The starting design is a 76-residue minibinder that lays its first two helices against NAD(P)H dehydrogenase (quinone) from Zetaproteobacteria. All structures and binding effects here are computed predictions, not measurements.

Target sequence: MDVLIAYHSDYGNTKKMADAIAAGMKVASPQVSVKLQTAENTSLDDLVAADVVVFGTPVHMGSMAWQLKHLIDRAGKLWMEGLLEGKVGGVFATGGGFGGAGGGVEATMISLHSHFLEQGLVTVGFPKSLPGYADGGLQWGPYGRSGHHDGMPGSVSEGALAAARSYGAHLAEVAEKLLK

Starting binder: DLQLYADAMLELVKEESNNEKALKQIAEFLKYASKRRLKRLGLDSIDADKYFDSENFLKNPEKFIREFIRAVKEAQ

Co-folded model of the target and the binder:
Amino acid sequence: MDVLIAYHSDYGNTKKMADAIAAGMKVASPQVSVKLQTAENTSLDDLVAADVVVFGTPVHMGSMAWQLKHLIDRAGKLWMEGLLEGKVGGVFATGGGFGGAGGGVEATMISLHSHFLEQGLVTVGFPKSLPGYADGGLQWGPYGRSGHHDGMPGSVSEGALAAARSYGAHLAEVAEKLLK
Amino acid sequence: DLQLYADAMLELVKEESNNEKALKQIAEFLKYASKRRLKRLGLDSIDADKYFDSENFLKNPEKFIREFIRAVKEAQ
Repeated sequence: MDVLIAYHSDYGNTKKMADAIAAGMKVASPQVSVKLQTAENTSLDDLVAADVVVFGTPVHMGSMAWQLKHLIDRAGKLWMEGLLEGKVGGVFATGGGFGGAGGGVEATMISLHSHFLEQGLVTVGFPKSLPGYADGGLQWGPYGRSGHHDGMPGSVSEGALAAARSYGAHLAEVAEKLLK
Repeated sequence: DLQLYADAMLELVKEESNNEKALKQIAEFLKYASKRRLKRLGLDSIDADKYFDSENFLKNPEKFIREFIRAVKEAQ
């Protein structure tokens, strides 16, 4: 089973979440091949080759980072021939979360799932019973809150990393059942 | 297969070797993952809680991982 984790990261927090997802996948499915790449370094051939596609992004001004959106827009070419259809999709995000809300993280994750549905992927959410969900889970995927009170970017918590590991394990198990 | 599982667990704890909070979270995760694996193998009699108790696990993570793997290997 070949997994692509394509992400954008400004301060390393989204990369830390990606690493945790990969570690969780490798524990649940030790024979999995996981490729971690930034969105800018991800080709359309990388998307086509993967059995599982995971997208991760910081929240930028209420939405995904433009670098990931650029990859998504480039992947529009694949839609005409349905080349991503039947693959398994997963999502994760990071962000500061000012104002007591998720700072646009929910809208960001929903839009990533919407892109997967547009391309015909089987998209996978995050069950509430998994370890770490209470600390870093949303029903769409793990969320690494990293904002500081002073407006400076901080680090994702250990609880967020625990959620990311559990989501990775869940995603690998779903993909194995679906793809055989 | 079992060796690959052992290697994945050992790599995970190595990355967090001096982080007590991380190791407690990892113990809970490995407990969860191991219980699911034991069920698939029909080895439910092995008690994953014995090996991945967060208070004991953090004191010597590698020891408990190796003991768990030995128990699974011997039961197969």

The binder's first helix covers the target's Val27, Pro30 and Gln31. From its second helix, Phe29 rests among the target's Gly24, Val27, Arg165, Ser166 and Ala169, while Arg36 and Arg40 form salt bridges with the target's Glu173. Each step makes swaps in the parent sequence, the best design so far, and is compared with it.

## Step 1: positions 22 and 40

What do p.Ala22Lys and p.Arg40Ile do together? The binder's Ala22 grazes the target's Glu158 and Arg165, and Arg40 pairs with the target's Glu173.

The variant is predicted to bind far more weakly and is dropped. It has no reliable placement on the target. Lysine may crowd a tight spot, but either swap could be responsible.

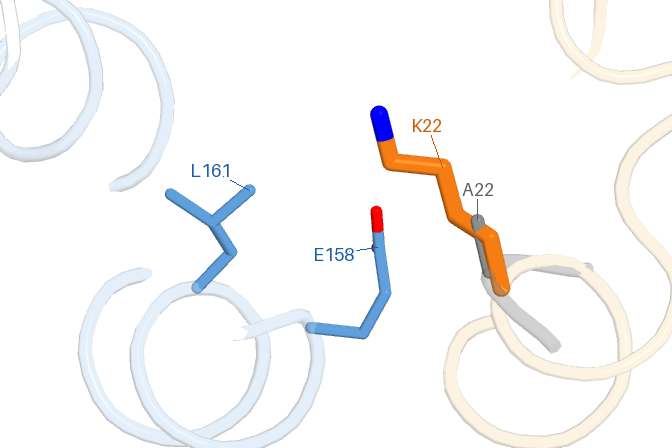
The p.Ala22Lys swap near target Glu158 and Leu161, with the old side chain gray, the new one orange and target residues blue. Throughout, dashed lines are the polar contacts of just the one model drawn; the text goes by what most predictions agree on, which may be fewer bonds.

## Step 2: positions 26 and 30

How does the binder take p.Ile26Pro with p.Leu30Asn? Ile26 brushes the target's Arg165, and Leu30 lies against the target's Val27.

The modelled interface deteriorates sharply, and the parent sequence stays. No dependable complex emerges. Proline interrupts helical hydrogen bonding and asparagine replaces a greasy side chain, so both are plausible causes.

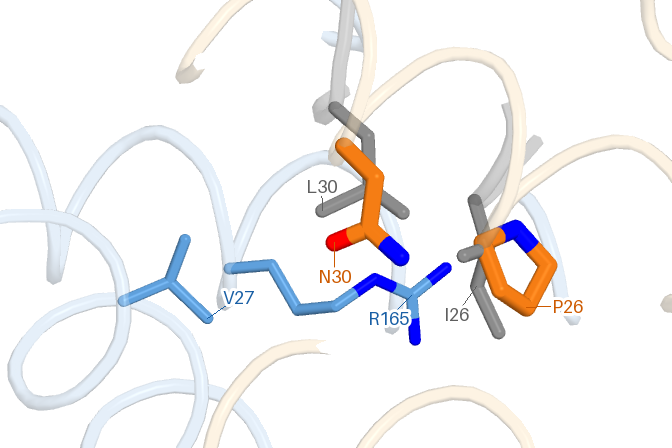
The p.Leu30Asn and p.Ile26Pro swaps, with target Val27 and Arg165.

## Step 3: positions 30 and 72

What about p.Leu30Phe and p.Val72Ile? Leu30 touches the target's Val27, while Val72, in the binder's fifth helix, has no steady target contact.

Predicted binding is about the same, and neither swap is kept. Phe30 still meets the target's Val27, suggesting that another hydrophobic side chain can serve here.

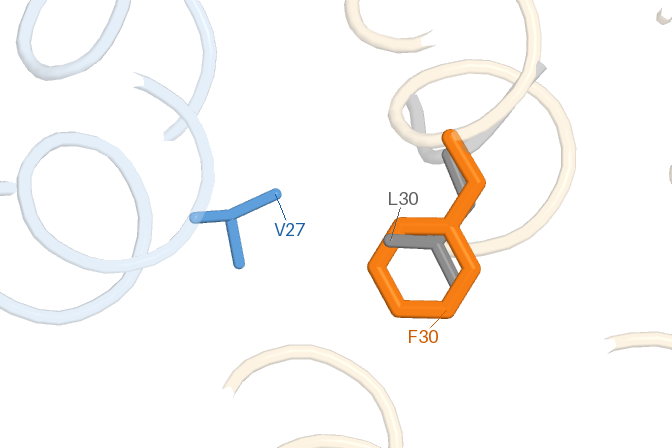
The p.Leu30Phe swap beside target Val27.

## Step 4: positions 6 and 72

Does combining p.Ala6Glu with p.Val72Ile matter? Neither original binder residue touches the target consistently.

This variant is a better predicted binder and becomes the parent sequence. The new side chains also lack steady target contacts, but the binder's Ala8 gains the target's Lys26 and Leu12 gains its Val27, while Leu30 loses its packing there. The first helix may settle differently, though neither swap can take sole credit.

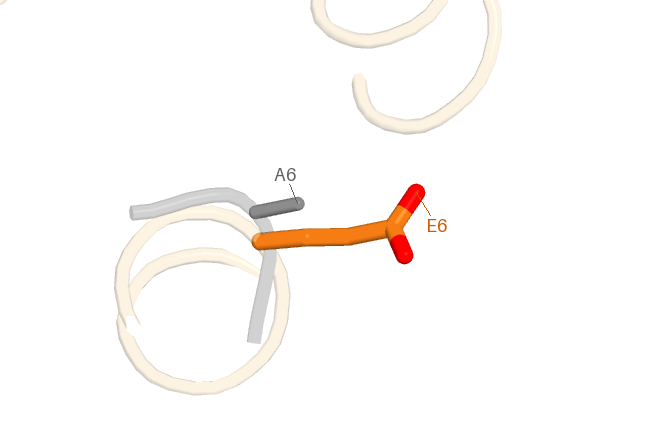
The p.Ala6Glu swap, with no target residue close enough to draw.

## Step 5: positions 12 and 29

What follows from p.Leu12Trp and p.Phe29Met? Leu12 contacts the target's Ala23, Val27 and Arg165, and Phe29 occupies the neighboring patch around the target's Gly24 and Ala169.

The design is a far poorer predicted binder and is discarded. Its position on the target is uncertain. Adding bulk at one site while removing a ring at the other probably spoils a close fit.

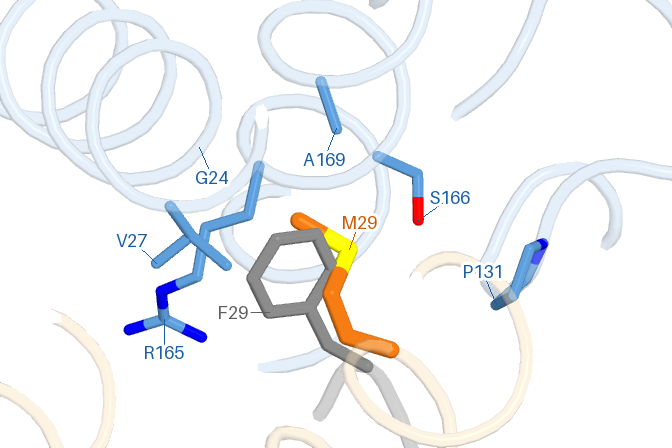
The p.Phe29Met swap among target Gly24, Val27, Pro131, Arg165, Ser166 and Ala169.

## Step 6: positions 30 and 40

How do p.Leu30Asn and p.Arg40Ala fare? Leu30 now only skims the target's Val27, and Arg40 bridges to the target's Glu173.

Predicted binding is much weaker, so the parent sequence stands. Neither new residue holds a target contact. Asn30 has now appeared in two large setbacks, hinting that this position needs a hydrophobic residue, perhaps to support the binder's own fold.

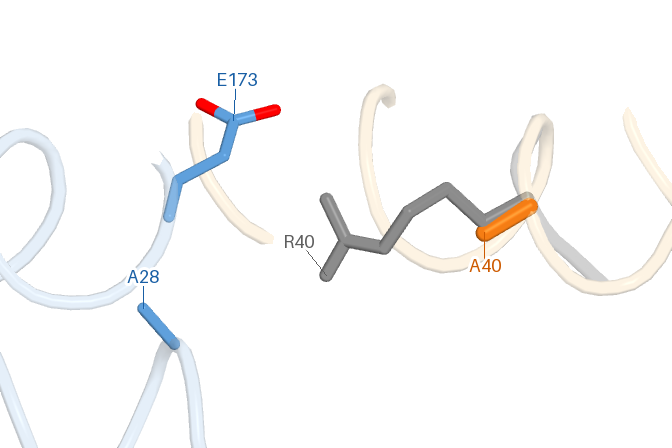
The p.Arg40Ala swap near target Ala28 and Glu173.

## Step 7: positions 34 and 40

What happens with p.Ser34Gly and p.Arg40Lys? Ser34 makes no lasting target contact, and Arg40 pairs with the target's Glu173.

The modelled interface improves, and both swaps carry forward. Gly34 has no steady contact either, while Lys40 reaches the target's Glu173 and Glu176. A positive charge suits that acidic patch, but this does not establish which swap helps.

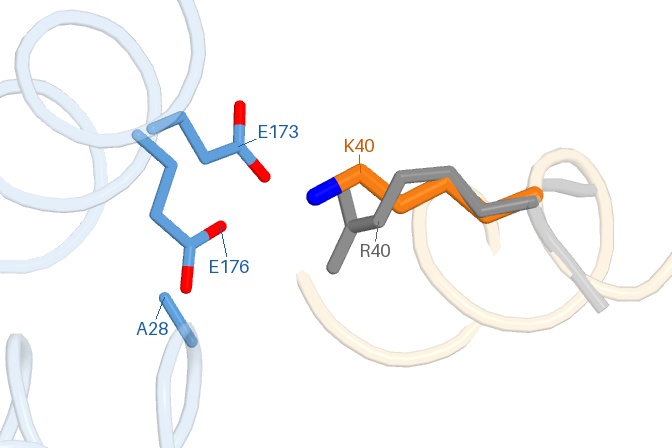
The p.Arg40Lys swap with target Ala28, Glu173 and Glu176.

## Step 8: positions 5 and 29

Where do p.Tyr5Gln and p.Phe29Tyr lead? Tyr5 leans on the target's Pro30, and Phe29 sits in its patch between the target's Gly24 and Ala169.

The variant is predicted to bind much more weakly and is set aside. Gln5 and Tyr29 form hydrogen bonds to the target's backbone, at Val27 and Gly24 respectively. However, the binder's Leu12 loses the target's Arg165, and Arg37 loses the target's Pro30. The new bonds may not repay the disturbed packing.

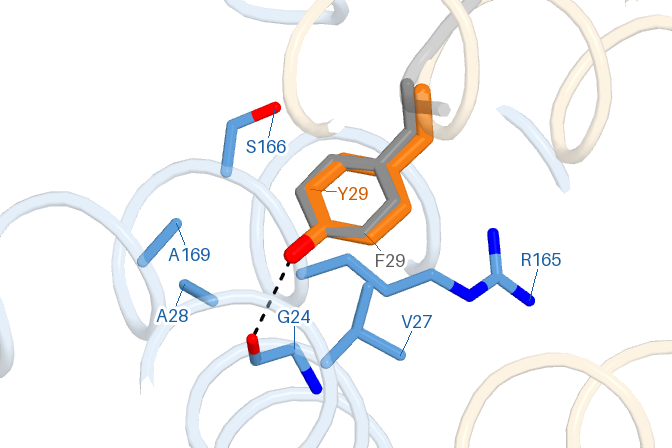
The p.Phe29Tyr swap among target Gly24, Val27, Ala28, Arg165, Ser166 and Ala169.

## Step 9: position 40

What does p.Lys40Ala do alone? The binder's Lys40 forms salt bridges with the target's Glu173 and Glu176.

Predicted binding is essentially unchanged, and the parent sequence keeps lysine. Ala40 makes no steady target contact, so the bridges appear dispensable, perhaps because water competes for those charges. That shifts suspicion toward Asn30 in step 6 and cautions against crediting the bridges in step 7.

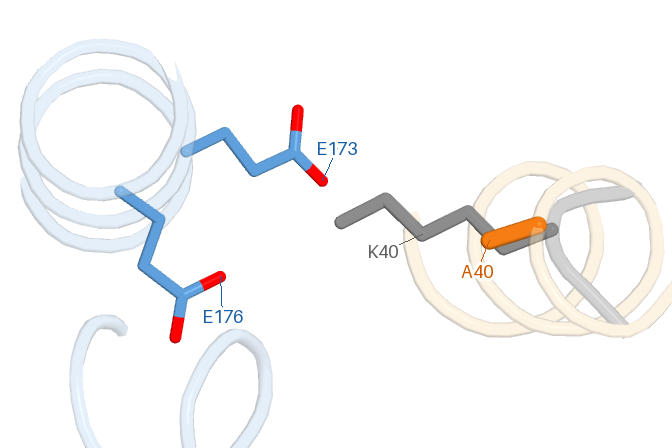
The p.Lys40Ala swap near target Glu173 and Glu176.

## Step 10: positions 12 and 26

What is the effect of p.Leu12Gln with p.Ile26Leu? Leu12 rests on the target's Val27 and Arg165, and Ile26 just reaches that arginine.

The result is a poorer predicted binder, which is not kept. Leu26 packs against the target's Arg165 and the binder's Glu16 gains a salt bridge to it, but Gln12 makes only glancing contacts. The binder's Ala8 and Ala22 also lose their packing. Giving up leucine's snug hydrophobic fit may outweigh the gains.

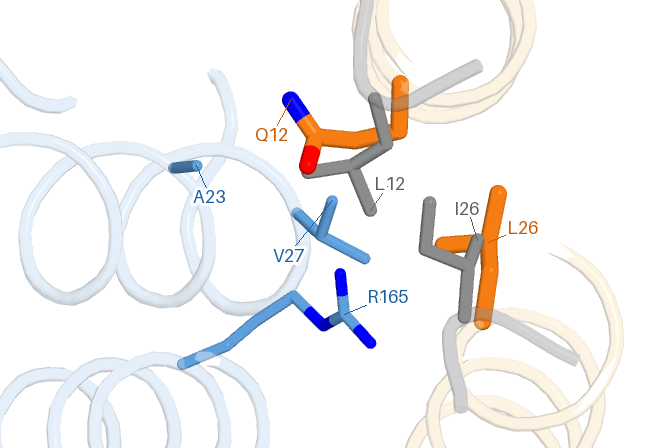
The p.Leu12Gln and p.Ile26Leu swaps, with target Ala23, Val27 and Arg165.

## Step 11: positions 9 and 32

How about p.Met9Pro and p.Tyr32Arg? Met9 lightly touches the target's Val27, and Tyr32 lies on the target's loop at Leu130 and Pro131.

The modelled interface deteriorates badly, leaving the parent sequence in place. No trustworthy binding arrangement appears. Proline could distort the first helix, and arginine may suit the nonpolar loop less well than a ring does.

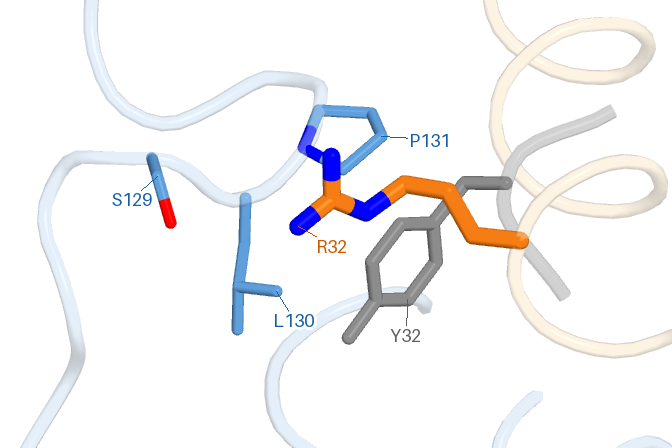
The p.Tyr32Arg swap beside target Ser129, Leu130 and Pro131.

## Step 12: position 29

What does p.Phe29Leu change? The binder's Phe29 spans the target's Gly24, Val27, Arg165, Ser166 and Ala169.

This design is predicted to bind far more weakly, so phenylalanine stays. Leu29 retains only the target's Arg165, and the binder's Leu12 loses the target's Val27. Leucine probably lacks the reach and flat face to cover this patch.

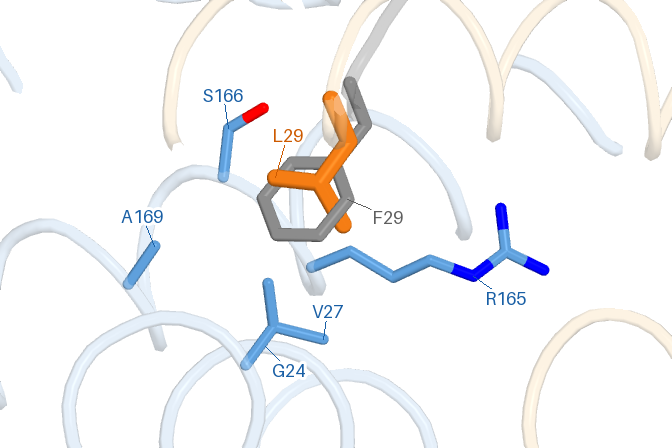
The p.Phe29Leu swap among target Gly24, Val27, Arg165, Ser166 and Ala169.

## Step 13: position 29

And what of p.Phe29Trp? The original ring lies across the same patch, where two target helices meet.

Again the outcome is a much poorer predicted binder, and it is dropped. Trp29 keeps much of the packing and hydrogen-bonds to the target's Ser166. Yet the binder's Leu12, Tyr32 and Arg36 lose packing on the target's Val27, Leu130 and Glu173, respectively. The larger ring seems to displace its neighbors.

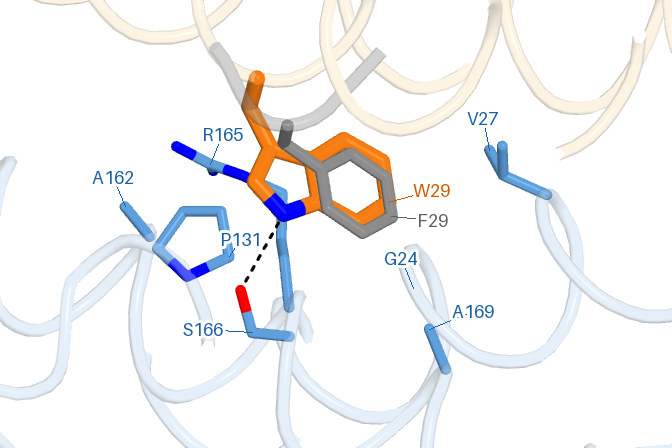
The p.Phe29Trp swap among target Gly24, Val27, Pro131, Ala162, Arg165, Ser166 and Ala169.

## Step 14: positions 22 and 28

How do p.Ala22Phe and p.Glu28Leu play out? The binder's Ala22 sits against the target's Glu158, and its Glu28 grazes the target's Pro131.

Predicted binding weakens greatly, and neither swap is retained. Both positions keep their contacts, while the binder's Ile26 gains the target's Arg165 and Leu12 loses it. These shifts explain little, though crowding at position 22 would also fit step 1.

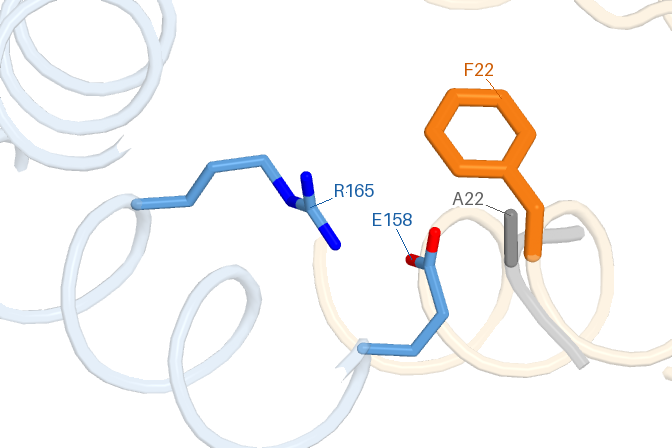
The p.Ala22Phe swap near target Glu158 and Arg165.

## Step 15: position 25

What comes of p.Gln25Asn? The binder's Gln25 packs against the target's Ala162.

The variant is predicted to bind more tightly and becomes the parent sequence. Asn25 keeps that contact, while the binder's Asn19 loses its hydrogen bond to the target's Glu158. A shorter side chain may fit more comfortably, but the contacts do not explain the gain.

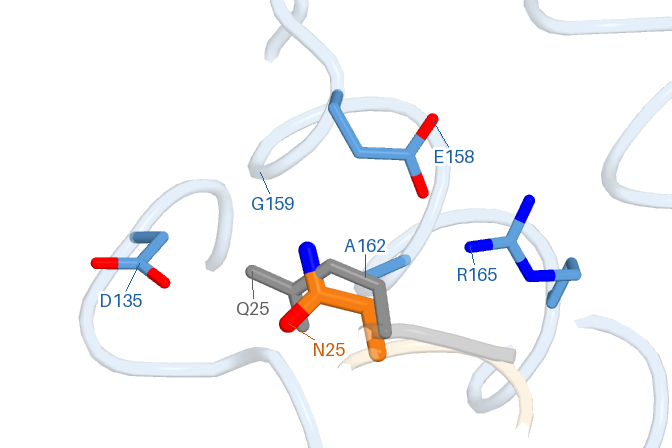
The p.Gln25Asn swap with target Asp135, Glu158, Gly159, Ala162 and Arg165.

## What this target wants

The best design carries p.Ala6Glu, p.Gln25Asn, p.Ser34Gly, p.Arg40Lys and p.Val72Ile. It is a far better predicted binder than the start, with a confidently modelled interface.

Final binder: DLQLYEDAMLELVKEESNNEKALKNIAEFLKYAGKRRLKKLGLDSIDADKYFDSENFLKNPEKFIREFIRAIKEAQ

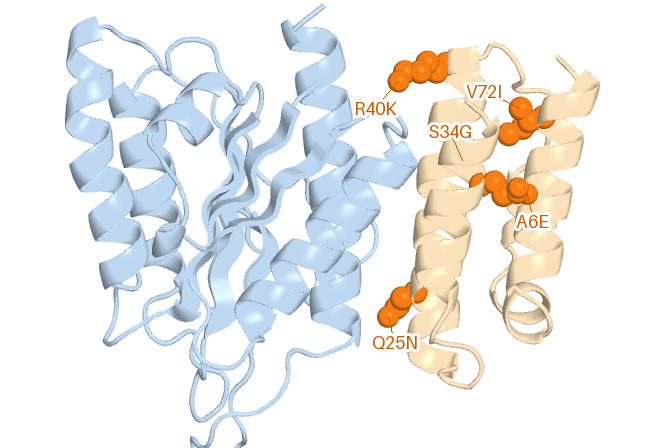
The final complex, with the target pale blue, the binder pale orange and side chains that differ from the start as orange spheres.

Above all, the predictions favor phenylalanine at binder position 29, over the target's Gly24, Val27, Arg165, Ser166 and Ala169. Leucine appears too small and tryptophan too large. They also favor asparagine over glutamine at binder position 25, against the target's Ala162.

Evidence from paired swaps is less direct. It supports keeping the binder's Leu12 against the target's Val27 and Arg165, Tyr5 and Tyr32 on the target's Pro30 and Pro131, a small residue at position 22 and a hydrophobic one at 30. The binder's Arg36 pairs with the target's Glu173 but was never varied, while the charge at binder position 40 looks optional.

The predictions discourage prolines in the contacting helices, extra bulk at close contacts, and trading hydrophobic packing for new hydrogen bonds or salt bridges.